Designing a minibinder against a DNA-binding transcriptional regulator

We start with a 90-residue minibinder that lays its first and third helices against a mostly helical patch of its target, a DNA-binding transcriptional regulator.

The target sequence, possibly one domain of the protein: MLLIPEKRLTLLLEAISSLKTADECAAFLEDACTIKEIQDMAQRLEVASLLSAKLSYQEISKETGASTATISRVNRCLTYGKGGYRLVLDRIKEQNNPPQH

The starting binder: SSEEGKERLRRAIDEDAEELEREVERNPYLDKEEARRKVRRLRRVFREAARRAGDSEEAREVVGHFLIKVVDDAFEYMRVVRERARRRRQ

The predicted pose of the binder on its target:
Amino acid sequence: MLLIPEKRLTLLLEAISSLKTADECAAFLEDACTIKEIQDMAQRLEVASLLSAKLSYQEISKETGASTATISRVNRCLTYGKGGYRLVLDRIKEQNNPPQH
Amino acid sequence: SSEEGKERLRRAIDEDAEELEREVERNPYLDKEEARRKVRRLRRVFREAARRAGDSEEAREVVGHFLIKVVDDAFEYMRVVRERARRRRQ
Repeated sequence: MLLIPEKRLTLLLEAISSLKTADECAAFLEDACTIKEIQDMAQRLEVASLLSAKLSYQEISKETGASTATISRVNRCLTYGKGGYRLVLDRIKEQNNPPQH
Repeated sequence: SSEEGKERLRRAIDEDAEELEREVERNPYLDKEEARRKVRRLRRVFREAARRAGDSEEAREVVGHFLIKVVDDAFEYMRVVRERARRRRQ
């Protein structure tokens, strides 16, 4: 259910899924995105992280500068989305605090 | 619980409608009467869908998923309208 041609979307997903390190991700994002686009994506992820930590919309807005519209959109994706924010945030949490034996 | 799930979905619908209403009022390039009418219809339709989903967690999740898509489309439409109007001024 995407507004992008299937071939174009497939190439983008293949490119993103091929990235292995933070350096590779940064190189691709810096080439493919404007500074504003990167900042907006980073802001949305930060919002998702703070929502998962149960901060209020007011606290999140103050911390991140995000509008209530942005915060609401991210919150909907956390609750009813495809799980992309949750997947990434869980993986980052595991990298920073690996399971113990 | 089922009651928490029902309340959560109802709140989500109302919050998203309220955010859309705020954006409608902030966008000077919209037909405001038409846009307000569409948001009221969106709220009504999703409230009815949530009511029909009732105790079914699976059905409520489907309703919530469609809420995301419809609300995203509404915001994108308003963004495109504003962007096209700004380009015409240049």

Every structure here is modeled, and every verdict on binding is a prediction drawn from those models, with nothing measured.

On the binder's first helix, R8 and L9 rest against target T79 and Y80. Binder E15 and D16 form salt bridges with target R76, and binder E19 reaches target T68 and A69. On the third helix, I68 lies across target R76, C77 and Y80, while binder D72 pairs with target R73. We compare each design with the best so far, which we call the reference.

1. We begin with D16A, and predicted affinity is higher. The aspartate on the first helix hydrogen-bonds to target S72 and pairs with R73 and R76; alanine simply rests against R76. Meanwhile, binder E15 trades its salt bridge for contact with target Y57 and S72, and binder L67 meets target R76. Perhaps the smaller side chain lets its neighbors settle better. This becomes the reference.

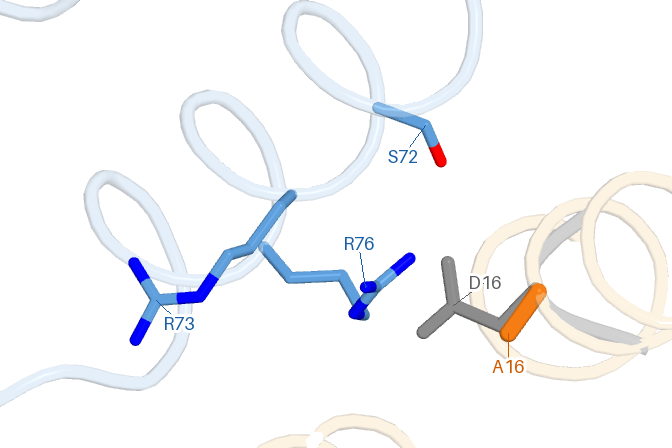
D16A beside target S72, R73 and R76, with the old side chain gray, the new one orange and target residues blue. Only one of the repeated predictions is pictured each time, with dashes for its possible hydrogen bonds; the discussion ignores those that don't recur across predictions.

2. At the same position, A16Q underperforms by a wide margin in silico. Where alanine sits against target R76, glutamine yields no reliable bound model. A plausible reading is that this spot has little room for a long polar side chain. We keep alanine.

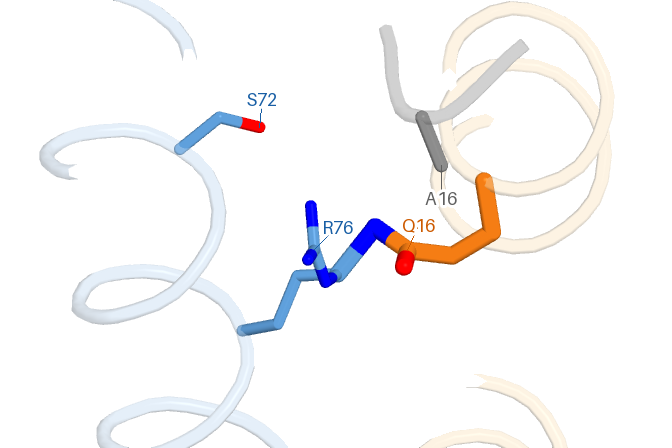
A16Q with target S72 and R76.

3. With V71D, on the third helix, predicted affinity is much lower. Valine leans on target R76, whereas aspartate forms salt bridges with R73 and R76. The first helix's contacts shift too, and binder E15 loses target Y57 and S72. The new charge pairs apparently cannot repay the lost packing and the cost of stripping water from a carboxylate.

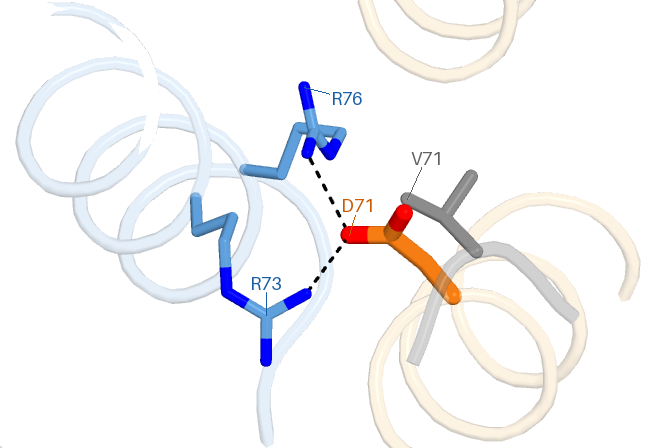
V71D with target R73 and R76.

4. Next, H65L+F75G strongly underperforms in silico. Binder H65 hydrogen-bonds to the backbone of target Y80 and touches K82; leucine meets only G81. Farther along the third helix, glycine gives up phenylalanine's light touch on target A69, and binder E19 loses contacts with target T68 and A69. Glycine may also loosen the helix, but we cannot divide the blame.

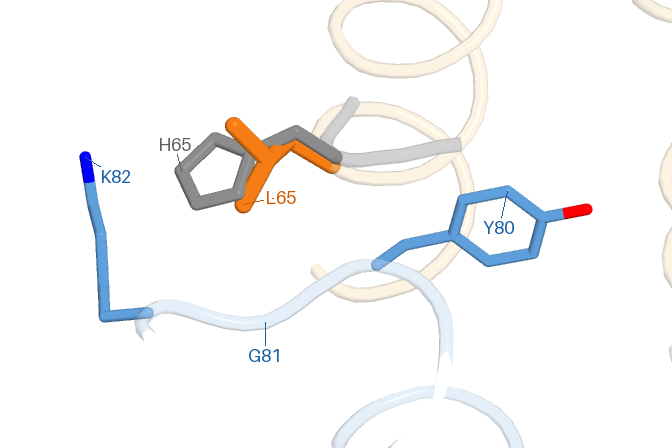
H65L with target Y80, G81 and K82.

5. Predicted affinity is also much lower for R8P+L67N. In the reference, binder R8 grazes target T79 and Y80, and binder L67 lies against target R76. The new design cannot be placed with confidence. Proline could disrupt the first helix, and asparagine removes nonpolar surface from the third, so either might be responsible.

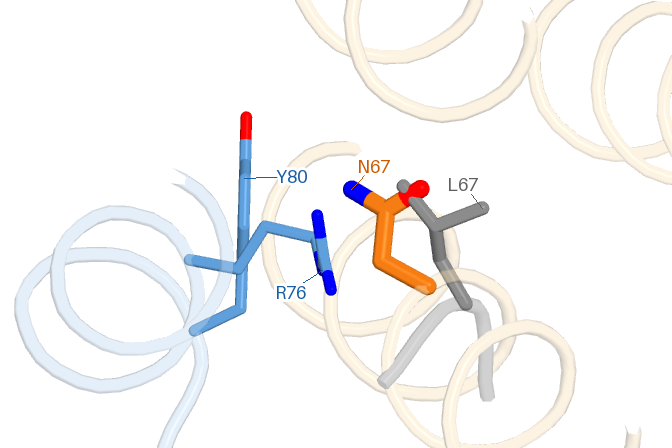
L67N, laid onto the earlier design's pose, with target R76 and Y80.

6. The swap I68L underperforms in silico. Isoleucine spans target R76, C77 and Y80, while leucine keeps R76 and C77 but misses the tyrosine. Binder E19 also loses some of its hold on target T68 and A69. These side chains are isomers, which suggests that where the chain branches matters here.

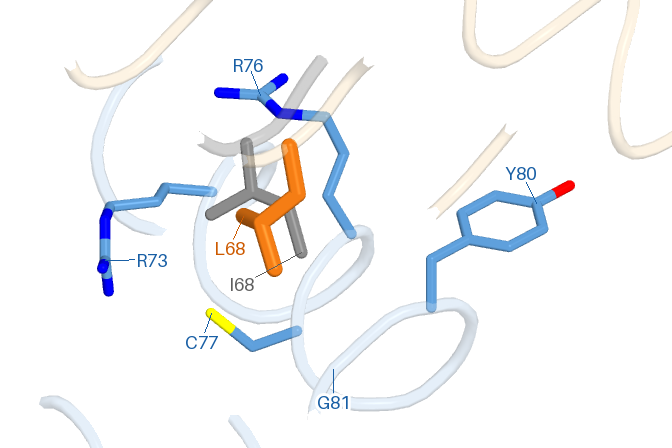
I68L with target R73, R76, C77, Y80 and G81.

7. Now R8Q+E61W, for which predicted affinity is higher. Glutamine settles against target T79, which arginine only brushes. On the third helix, glutamate scarcely reaches target Y80, but tryptophan packs against it and hydrogen-bonds to the backbone of Y80 and G81. A broad ring with a donor NH plausibly suits this helix end. Although binder A16 loses target R76, both swaps enter the reference.

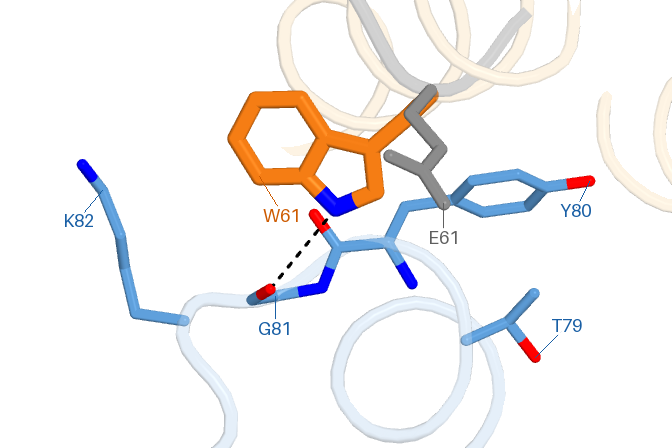
E61W with target T79, Y80, G81 and K82.

8. Against that reference, L9I+W61T underperforms in silico. Isoleucine preserves leucine's packing and backbone hydrogen bond with target Y80. Threonine hardly reaches that tyrosine and loses tryptophan's bonds to the target backbone. The contacts point toward position 61, though the paired swaps leave that an inference.

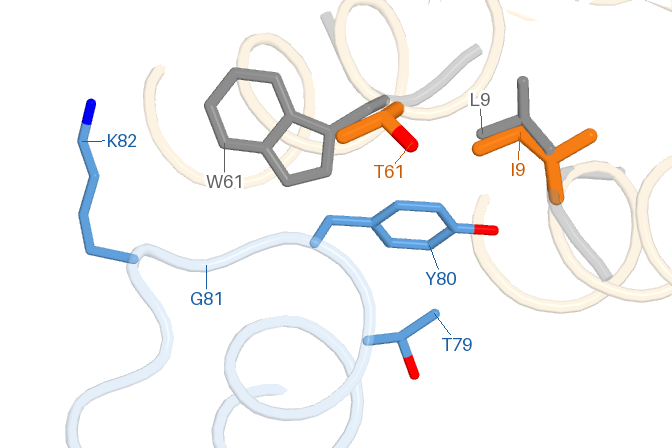
W61T and L9I with target T79, Y80, G81 and K82.

9. The single swap F66Y outperforms the reference in silico. Neither ring at this third-helix position makes lasting contact with the target, although binder A16 regains its contact with target R76. The effect may be indirect, and the contacts do not explain what the hydroxyl contributes. We carry Y66 forward.

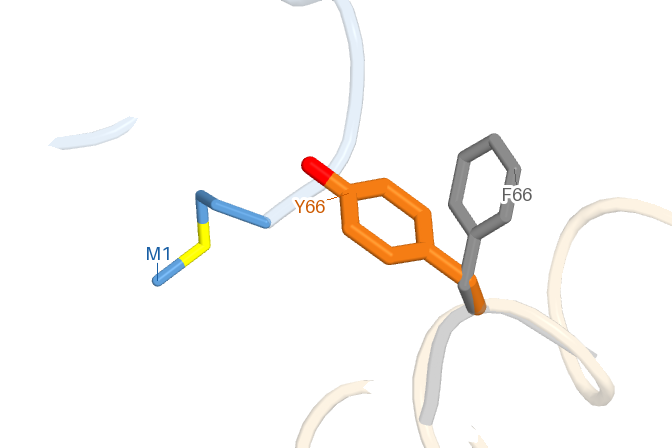
F66Y with target M1.

10. We return to I68L on the updated reference, and predicted affinity is much lower. Of isoleucine's partners, target R76, C77 and Y80, leucine now retains only C77. On the first helix, E15 and E19 lose hydrogen bonds to target S72 and T68, and A16 parts from target R76. A local misfit seems to spread across the interface.

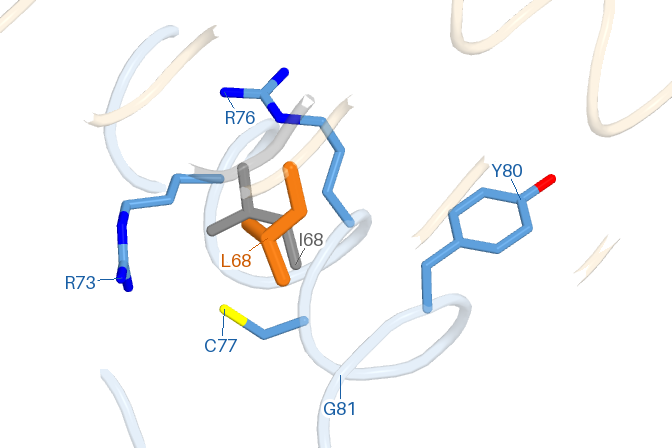
I68L among target R73, R76, C77, Y80 and G81.

11. Q8R+W61E restores two starting residues and underperforms in silico. Arginine contacts target T79 just as glutamine does. Glutamate, however, merely skims target Y80, where tryptophan covers Y80, G81 and K82 and bonds to the backbone. Losing that coverage is the likelier cause.

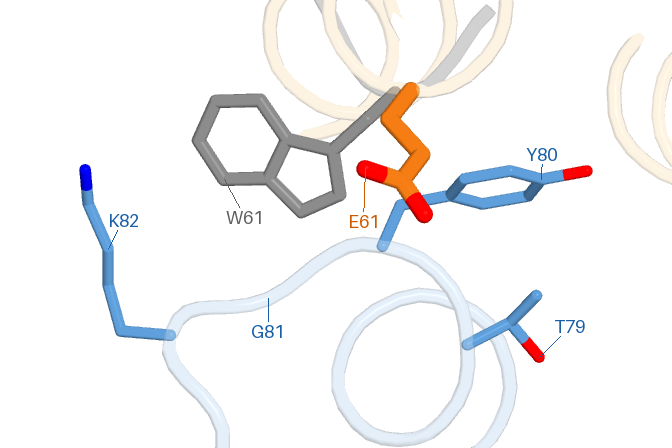
W61E with target T79, Y80, G81 and K82.

12. For G64Y+I68W, predicted affinity is far lower, and the binder sits differently. Its position 64 moves from the edge of target Y80 to target T68. Its position 68 leaves target R76, C77 and Y80 for Y57, T68, A69 and S72. Together, these large rings on the third helix probably cannot fit the original arrangement.

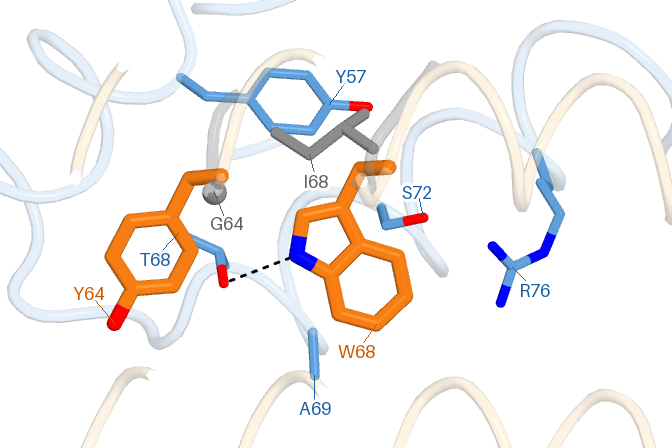
I68W and G64Y, with the old binder laid onto the new pose, beside target Y57, T68, A69, S72 and R76.

13. Back on the first helix, E15M gives lower predicted affinity. Methionine still lies against target Y57, but it loses glutamate's hydrogen bonds to Y57 and S72. Binder E19 also turns from target T68 toward S72 and R76. The tyrosine and serine hydroxyls appear to favor a good hydrogen-bond acceptor at position 15.

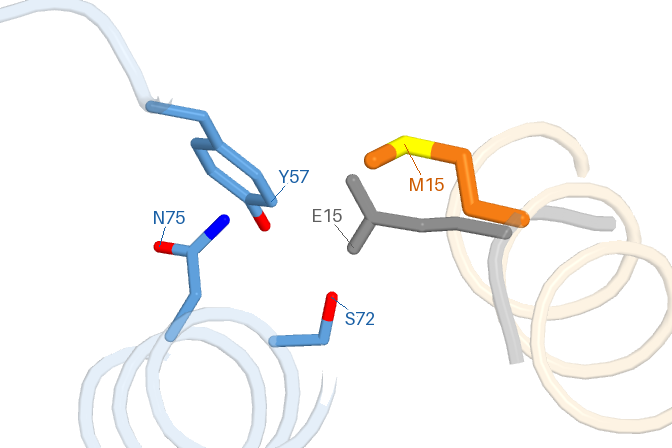
E15M with target Y57, S72 and N75.

14. In silico, I68E underperforms badly. Isoleucine's seat on target R76, C77 and Y80 gives way to a model too uncertain to read. Even with arginines nearby, placing a charge in this packed spot is probably too costly.

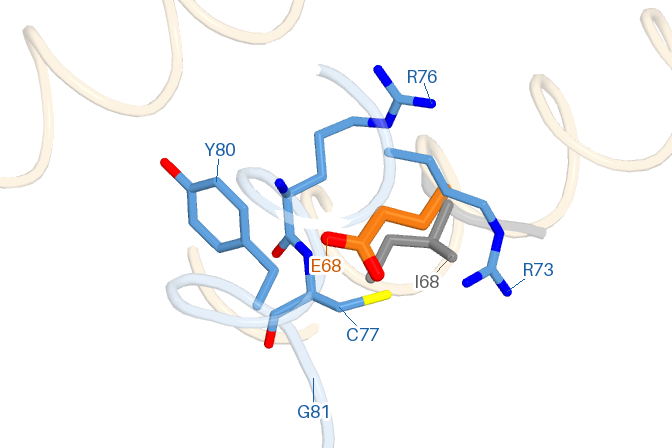
I68E, laid onto the earlier design's pose, with target R73, R76, C77, Y80 and G81.

15. The pair L9I+I68V has much lower predicted affinity. Binder position 9 again keeps its contacts with target Y80. Valine, one carbon smaller than isoleucine, holds target R76 but loses C77 and Y80. That shorter reach is the natural suspect, although neither swap is tested alone.

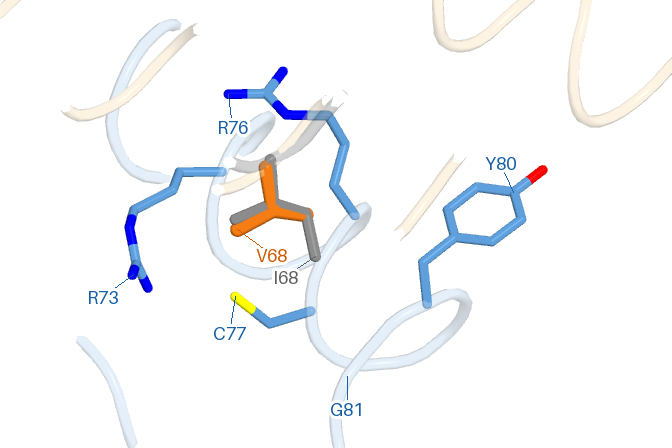
I68V with target R73, R76, C77, Y80 and G81.

16. On its own, W61E underperforms heavily in silico. Without tryptophan against target Y80, G81 and K82, no dependable bound arrangement emerges. This isolates binder W61 as important to the reference. The drop is larger than in design 11, where the binder also carries R8, and the contacts do not tell us why.

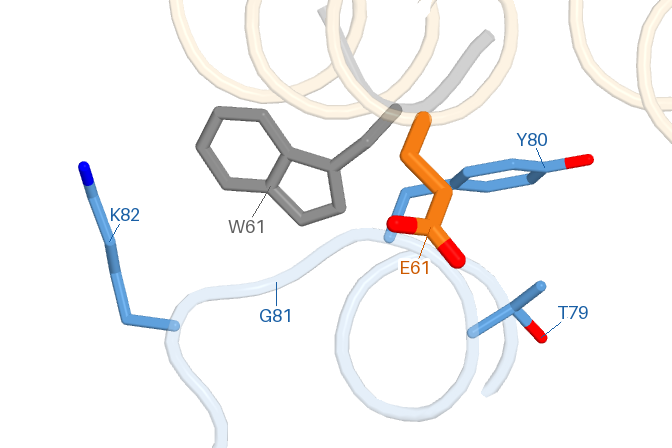
W61E beside target T79, Y80, G81 and K82.

17. With L9Y, predicted affinity is far lower. Leucine on the first helix nestles against target Y80 and makes a backbone hydrogen bond with it; with tyrosine, the binder's placement becomes uncertain. The larger, more polar ring may crowd this part of the interface.

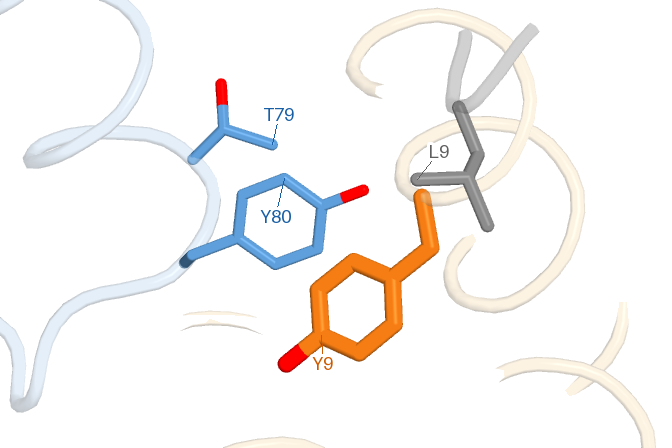
L9Y with target T79 and Y80.

18. Going smaller, L9V underperforms in silico. Valine keeps leucine's packing and backbone hydrogen bond with target Y80, but binder A16 slips away from target R76. The shorter side chain may fill the space less well, though the local contacts do not show it.

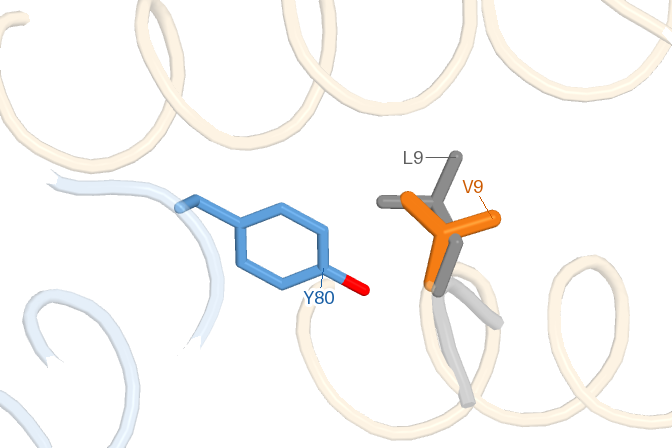
L9V with target Y80.

19. I68A leaves predicted affinity much lower. Alanine touches target R76 but cannot reach C77 or Y80. Binder E19 and V71 pick up target R76, while hydrogen bonds from binder E15 to target S72 and from binder E19 to target T68 disappear. The rearrangement apparently fails to replace isoleucine's packing, and the reference stands.

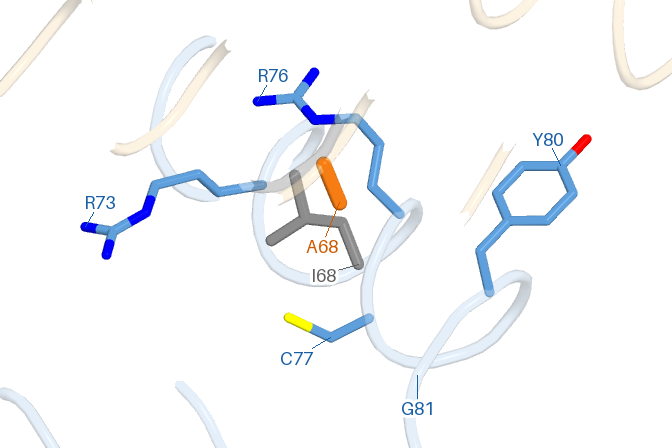
I68A with target R73, R76, C77, Y80 and G81.

The best overall is design 9, which carries R8Q+D16A+E61W+F66Y. Its predicted affinity is much higher than the starting binder's, and its interface is modeled with confidence.

Its sequence: SSEEGKEQLRRAIDEAAEELEREVERNPYLDKEEARRKVRRLRRVFREAARRAGDSEEARWVVGHYLIKVVDDAFEYMRVVRERARRRRQ

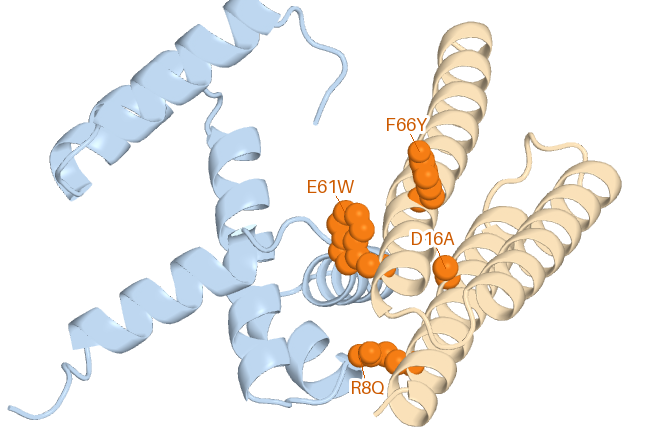
The whole final complex, with the target pale blue, the binder pale orange and the side chains of R8Q, D16A, E61W and F66Y as orange spheres.

So what does this target want? The predictions favor well-fitted nonpolar packing around target R76, C77 and Y80. At binder position 68, that means isoleucine, which outperforms leucine, alanine and glutamate in silico. They favor tryptophan at 61, covering target Y80 and the loop after it while bonding to the backbone, and leucine over valine or tyrosine at 9. At 16, facing target R76, they prefer a small alanine.

Around that core, the favored design keeps polar partners: binder E15 for target Y57 and S72, binder E19 for target T68 and A69, binder H65 for the backbone of target Y80, and binder D72 for target R73. Of these, only E15 is tested alone. Binder Q8, L67 and F75 add packing whose separate worth is unresolved, and Y66 is favored without steady target contact.

The predictions argue against acidic residues at binder positions 16, 61, 68 and 71, however inviting the target's positive charges look. They also disfavor paired bulky rings at 64 and 68, and the designs that put proline or glycine into a contacting helix, though each of those includes another swap. On this surface, the models reward a close fit more than an extra salt bridge.